# A nanobody against MutS, one mutation at a time

The target, from the Bacteroidota DNA mismatch repair protein MutS (possibly a single domain): MAKLKLDLHEIFNKSKELERSLNEIFQEAIDCKIDTIEIIHGKGTGQLKKRVLRFLQQPDIKNKYHRIDKDSKNFGRLFVYFKF

The starting nanobody: QVQLQESGGGLVQAGGSLTLSCAVSGLTDSINVMGWFRQAPGKEREFVAAIGPSGRNAYYTDSVKGRFTISRDNAKNTVFLQMNSLKPEDTAVYYCAAEDYYSVIGRARESNYDYWGQGTQVTVSS

The site combines a target strand running from Leu4 to Asp7, a loop carrying Glu10 and Ile11, and an acidic helix bearing Glu24, Glu28 and Asp31. The nanobody's CDR2 mainly meets the helix, while CDR3 reaches all three. Numbering is sequential along each chain, with no antibody scheme applied. All structures and effects described here are computed, and no binding has been measured.

## Step 1: Aspartate in place of Tyr102

Tyr102, in CDR3, pairs its backbone with target Lys5, hydrogen-bonds to Glu24 and packs against Glu24, Ile25 and Glu28. The mutation is predicted to destabilize the complex. No reliable pose emerges, probably because aspartate removes the ring and brings negative charge between glutamates.

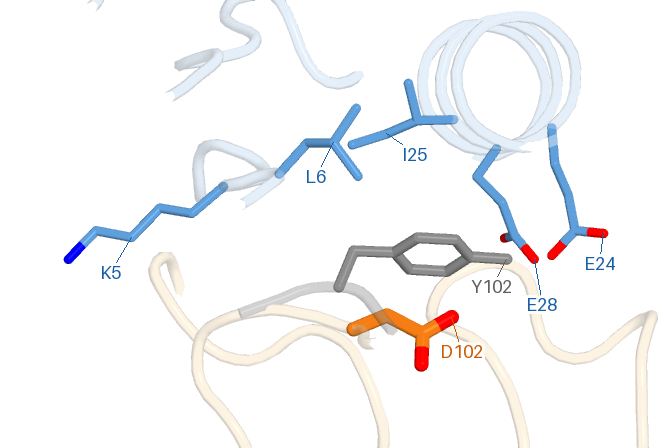
Aspartate in place of Tyr102 on the earlier pose, near Lys5, Glu24, Ile25 and Glu28, with the old side chain gray, the new orange and target residues blue. The close-ups each come from a single predicted structure, whose polar contacts are dashed; the discussion ignores those that don't recur across predictions.

## Step 2: Glutamine in place of Asp29

Asp29, in CDR1, only grazes target Lys3. The prediction is essentially unchanged, and the starting design remains the running best. Glutamine finds no lasting partner and nanobody Asn32 loses its packing on target Leu4, apparently at little cost.

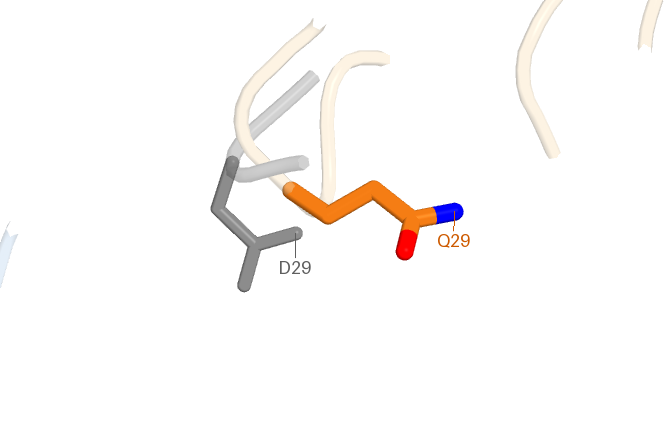
Glutamine in place of Asp29, with the old binder laid onto the new pose and no target residue close enough to draw.

## Step 3: Leucine in place of Arg107

Arg107, in CDR3, forms a salt bridge with target Glu24. The result is a predicted loss. The variant cannot be placed with confidence, which suggests that the acidic helix needs a positive partner here.

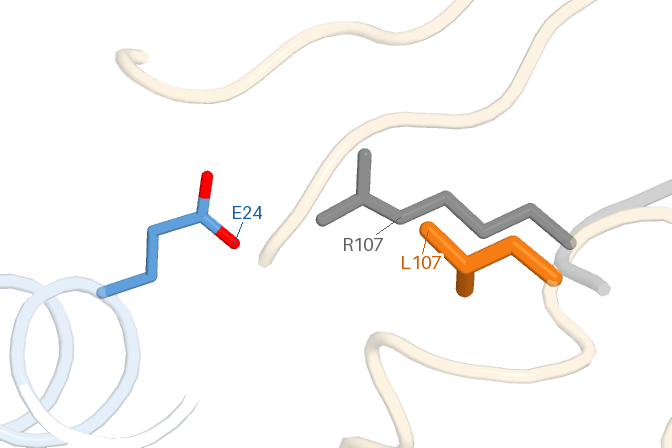
Leucine in place of Arg107, shown with target Glu24.

## Step 4: Arginine in place of Gly52

Gly52, in CDR2, lightly brushes target Glu28. Arginine is predicted to destabilize the complex and leaves the pose uncertain. Its charge complements the helix, but there may be no room for so large a side chain.

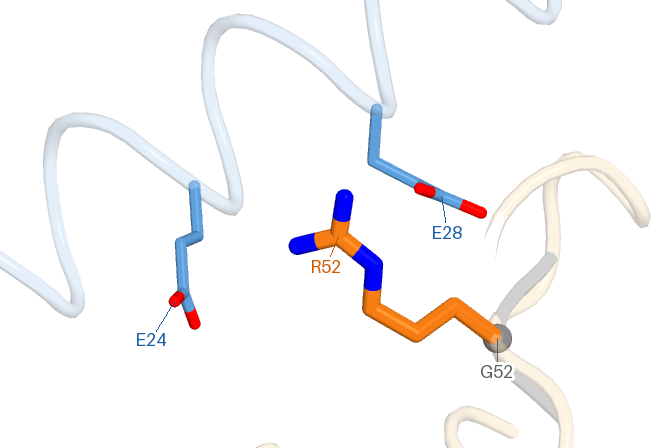
Arginine in place of Gly52, shown with target Glu24 and Glu28.

## Step 5: Threonine in place of Ile105

Ile105, in CDR3, rests against target Ile11 and Glu17. A predicted loss follows, with no dependable pose. Smaller and more polar, threonine probably covers the hydrophobic Ile11 less well.

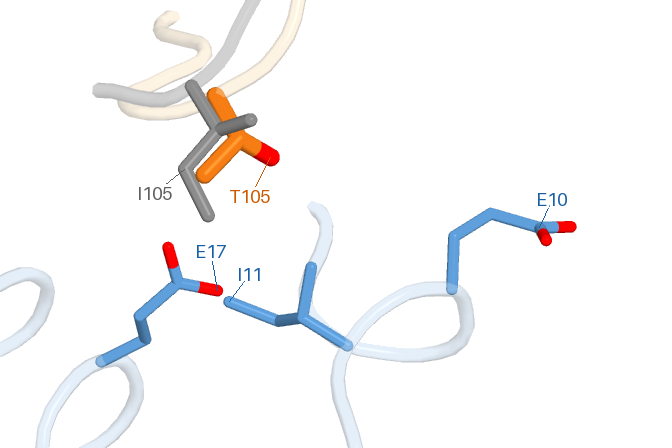
Threonine in place of Ile105, shown with target Glu10, Ile11 and Glu17.

## Step 6: Phenylalanine in place of Tyr102

This mutation removes only the hydroxyl from the tyrosine that lies against target Glu24, Ile25 and Glu28. It is predicted to destabilize the complex, and the pose becomes unreliable. A ring alone seems insufficient, likely because the hydroxyl supplies the hydrogen bond to Glu24.

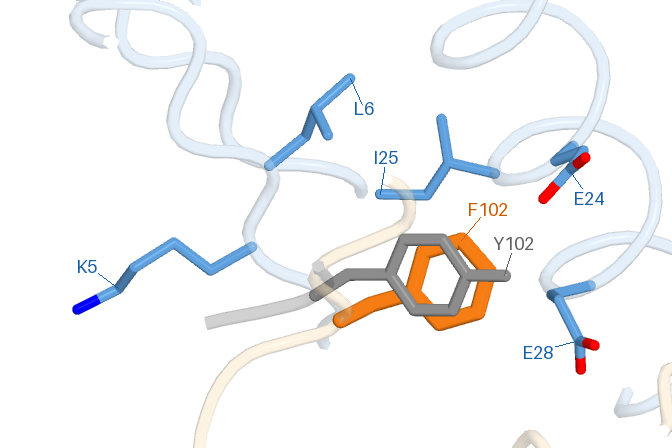
Phenylalanine in place of Tyr102, shown with target Lys5, Leu6, Glu24, Ile25 and Glu28.

## Step 7: Lysine in place of Ser30

Ser30, in CDR1, has no stable contact with the target. The mutation is predicted to be neutral and is not kept. Lysine also fails to engage, so this position probably contributes little.

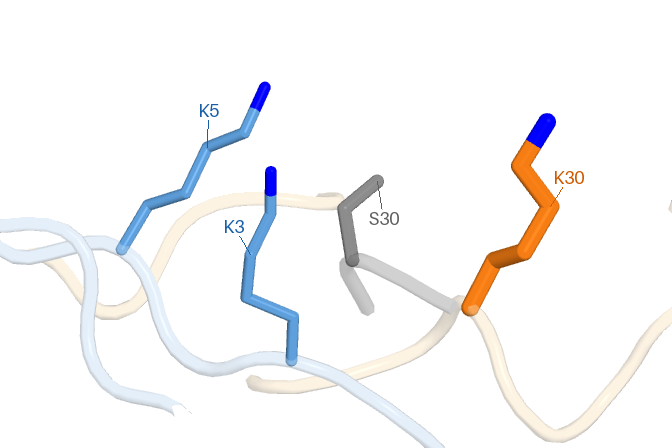
Lysine in place of Ser30, shown with target Lys3 and Lys5.

## Step 8: Alanine in place of Tyr102

Tyr102 links the target's strand to its helix, using its backbone at Lys5 and its side chain at Glu24, Ile25 and Glu28. Alanine gives a predicted loss and no trustworthy pose. It could still pair through its backbone, so the missing side chain is the likely cause.

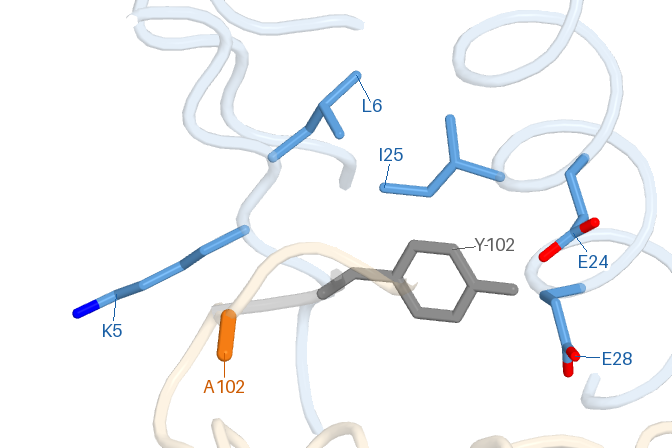
Alanine in place of Tyr102 on the earlier pose, shown with target Lys5, Leu6, Glu24, Ile25 and Glu28.

## Step 9: Threonine in place of Glu99

Glu99, in CDR3, makes no persistent target contact. The mutation is predicted to stabilize the complex, and this variant becomes the running best. Threonine makes no contact either, but nanobody Tyr102 now packs on target Leu6 and adds backbone pairing with Asp7. The effect appears indirect, perhaps through the way CDR3 settles against the strand.

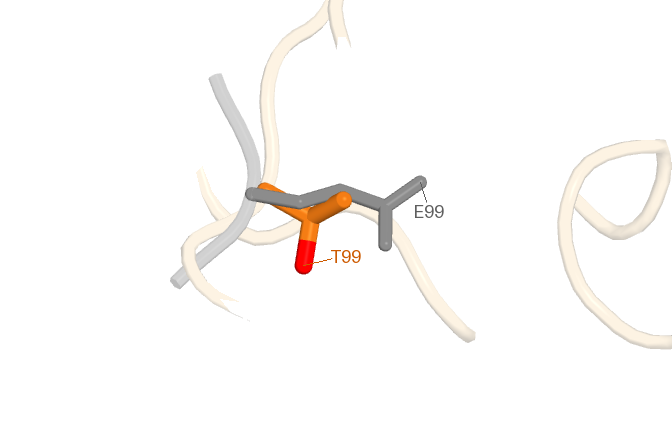
Threonine in place of Glu99, with no target residue close enough to draw.

## Step 10: Leucine in place of Tyr102

With Thr99 present, Tyr102 engages target Lys5, Leu6 and Asp7 as well as the helix. Leucine brings a predicted loss against the running best. No convincing pose is found, suggesting that hydrophobic bulk cannot substitute for the ring and hydroxyl.

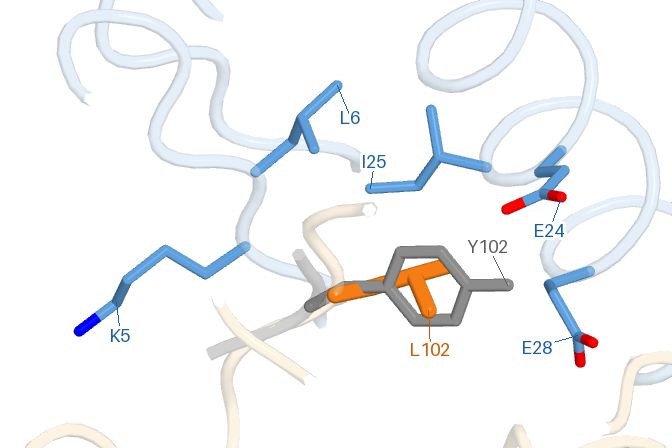
Leucine in place of Tyr102, shown with target Lys5, Leu6, Glu24, Ile25 and Glu28.

## Step 11: Glutamate in place of Asp100

Asp100, in CDR3, makes only glancing contact with target Lys5. The outcome is a large predicted gain, and Glu100 joins Thr99 in the running best. Glutamate forms a salt bridge with Lys5. The charge is the same as before, so the extra methylene probably provides the necessary reach.

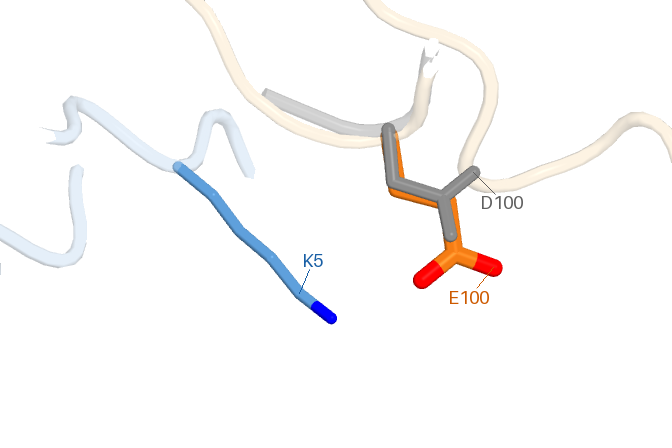
Glutamate in place of Asp100, shown with target Lys5.

## Step 12: Leucine in place of Tyr102

In the design carrying Thr99 and Glu100, Tyr102 still spans the target's strand and helix. Leucine is predicted to destabilize this complex greatly, and its pose is unresolved. The nearby salt bridge apparently cannot make up for the tyrosine.

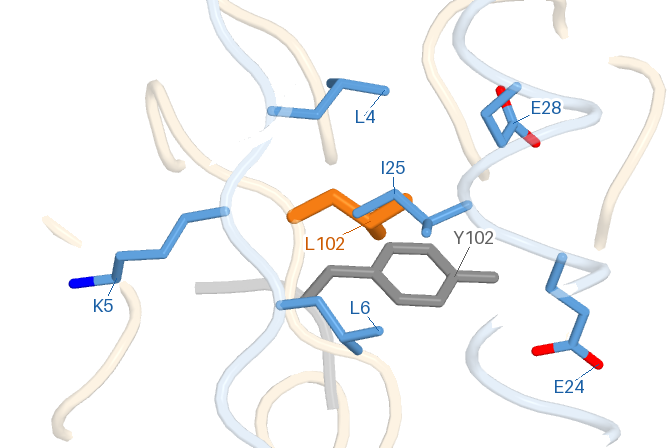
Leucine in place of Tyr102, shown with target Leu4, Lys5, Leu6, Glu24, Ile25 and Glu28.

## Step 13: Tryptophan in place of Asn32

Asn32, in CDR1, packs on target Leu4 and hydrogen-bonds to the backbone of Lys5. A predicted gain carries the mutation into the running best. Tryptophan itself holds no steady contact, but nanobody Ile31 now packs on target Leu4 and Ile34, and Glu100 adds packing on Lys5. The bulky ring may help by repositioning its neighbours.

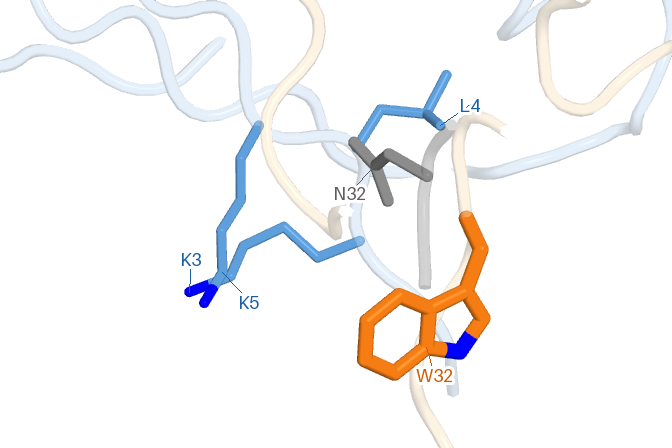
Tryptophan in place of Asn32, shown with target Lys3, Leu4 and Lys5.

## Step 14: Leucine in place of Tyr102

With Trp32 added, Tyr102 retains its contacts with target Lys5 to Asp7, Glu24, Ile25 and Glu28. The mutation produces a large predicted loss. Leucine keeps the Lys5 backbone pairing and packs on Ile25 and Glu28, but loses Leu6, Asp7 and Glu24. Nanobody Pro53 and Tyr101 also slip from target Leu4 and Ile40, respectively, so the tyrosine seems to steady the wider interface.

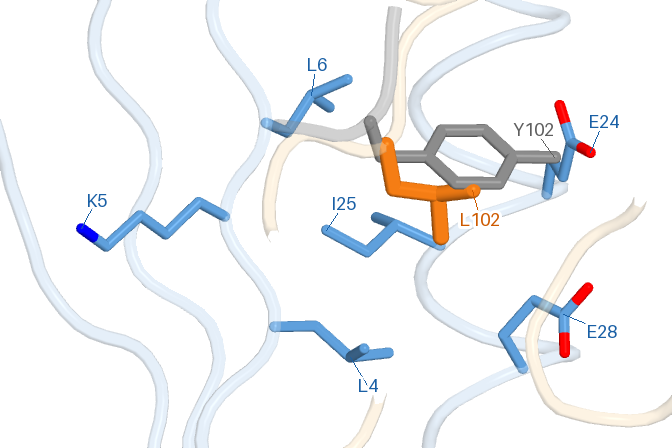
Leucine in place of Tyr102 in the Trp32 design, shown with target Leu4, Lys5, Leu6, Glu24, Ile25 and Glu28.

## Step 15: Serine in place of Ile31

Ile31, in CDR1, covers target Ala2, Leu4 and Ile34. Serine is predicted to destabilize the complex. It touches only Ile34, and is probably too small and polar for this hydrophobic patch.

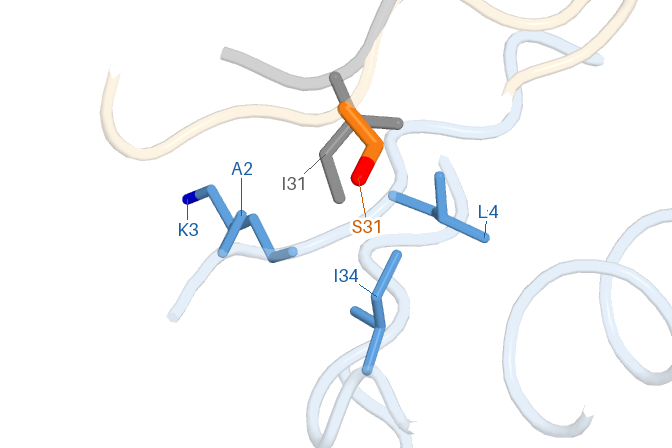
Serine in place of Ile31, shown with target Ala2, Lys3, Leu4 and Ile34.

## Step 16: Threonine in place of Glu100

Glu100 lies along target Lys5 and forms a salt bridge with it. The predicted loss is large. Threonine has no lasting contact, and nanobody Pro53, Tyr101 and Tyr102 lose their packing on target Leu4, Ile40 and Leu6, respectively. Together with the aspartate comparison, this suggests a need for both length and negative charge.

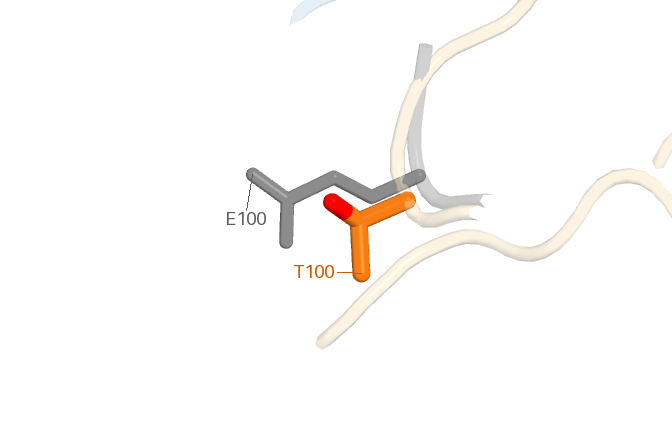
Threonine in place of Glu100, with the old binder laid onto the new pose and no target residue close enough to draw.

## What this target wants from a binder

The best design overall comes from step 13 and carries Trp32, Thr99 and Glu100. It shows a large predicted gain over the start, with a moderately confident interface.

Its sequence: QVQLQESGGGLVQAGGSLTLSCAVSGLTDSIWVMGWFRQAPGKEREFVAAIGPSGRNAYYTDSVKGRFTISRDNAKNTVFLQMNSLKPEDTAVYYCAATEYYSVIGRARESNYDYWGQGTQVTVSS

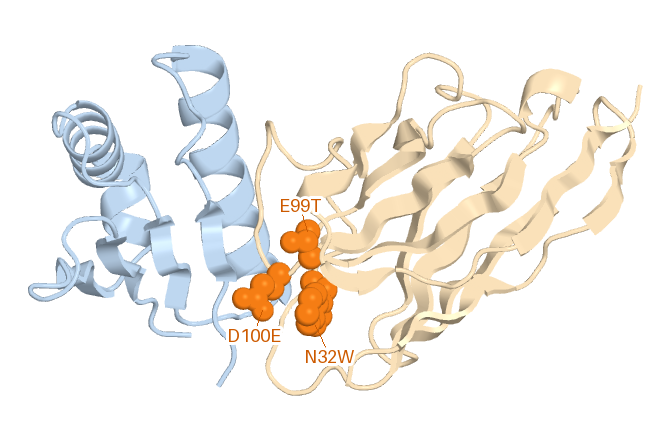
The final complex, with the target pale blue, the binder pale orange and side chains that differ from the start as orange spheres.

The predictions favor tyrosine at nanobody position 102, pairing with the target's strand while packing on the helix and hydrogen-bonding to Glu24. They favor glutamate at 100 to reach target Lys5, arginine at 107 for Glu24, and hydrophobic isoleucines at 31 and 105 for the Leu4 patch and Ile11. Trp32 and Thr99 appear to help indirectly.

Nanobody Pro53, Ser54, Arg56, Asn57, Tyr101, Val104 and Arg109 complete the modelled interface, though none was varied. The mutations at 29 and 30 make little predicted difference. The predictions argue against replacing Tyr102, even with phenylalanine, and against shortening Glu100, removing the charge at 107, putting small polar residues at 31 or 105, or crowding Gly52 with arginine.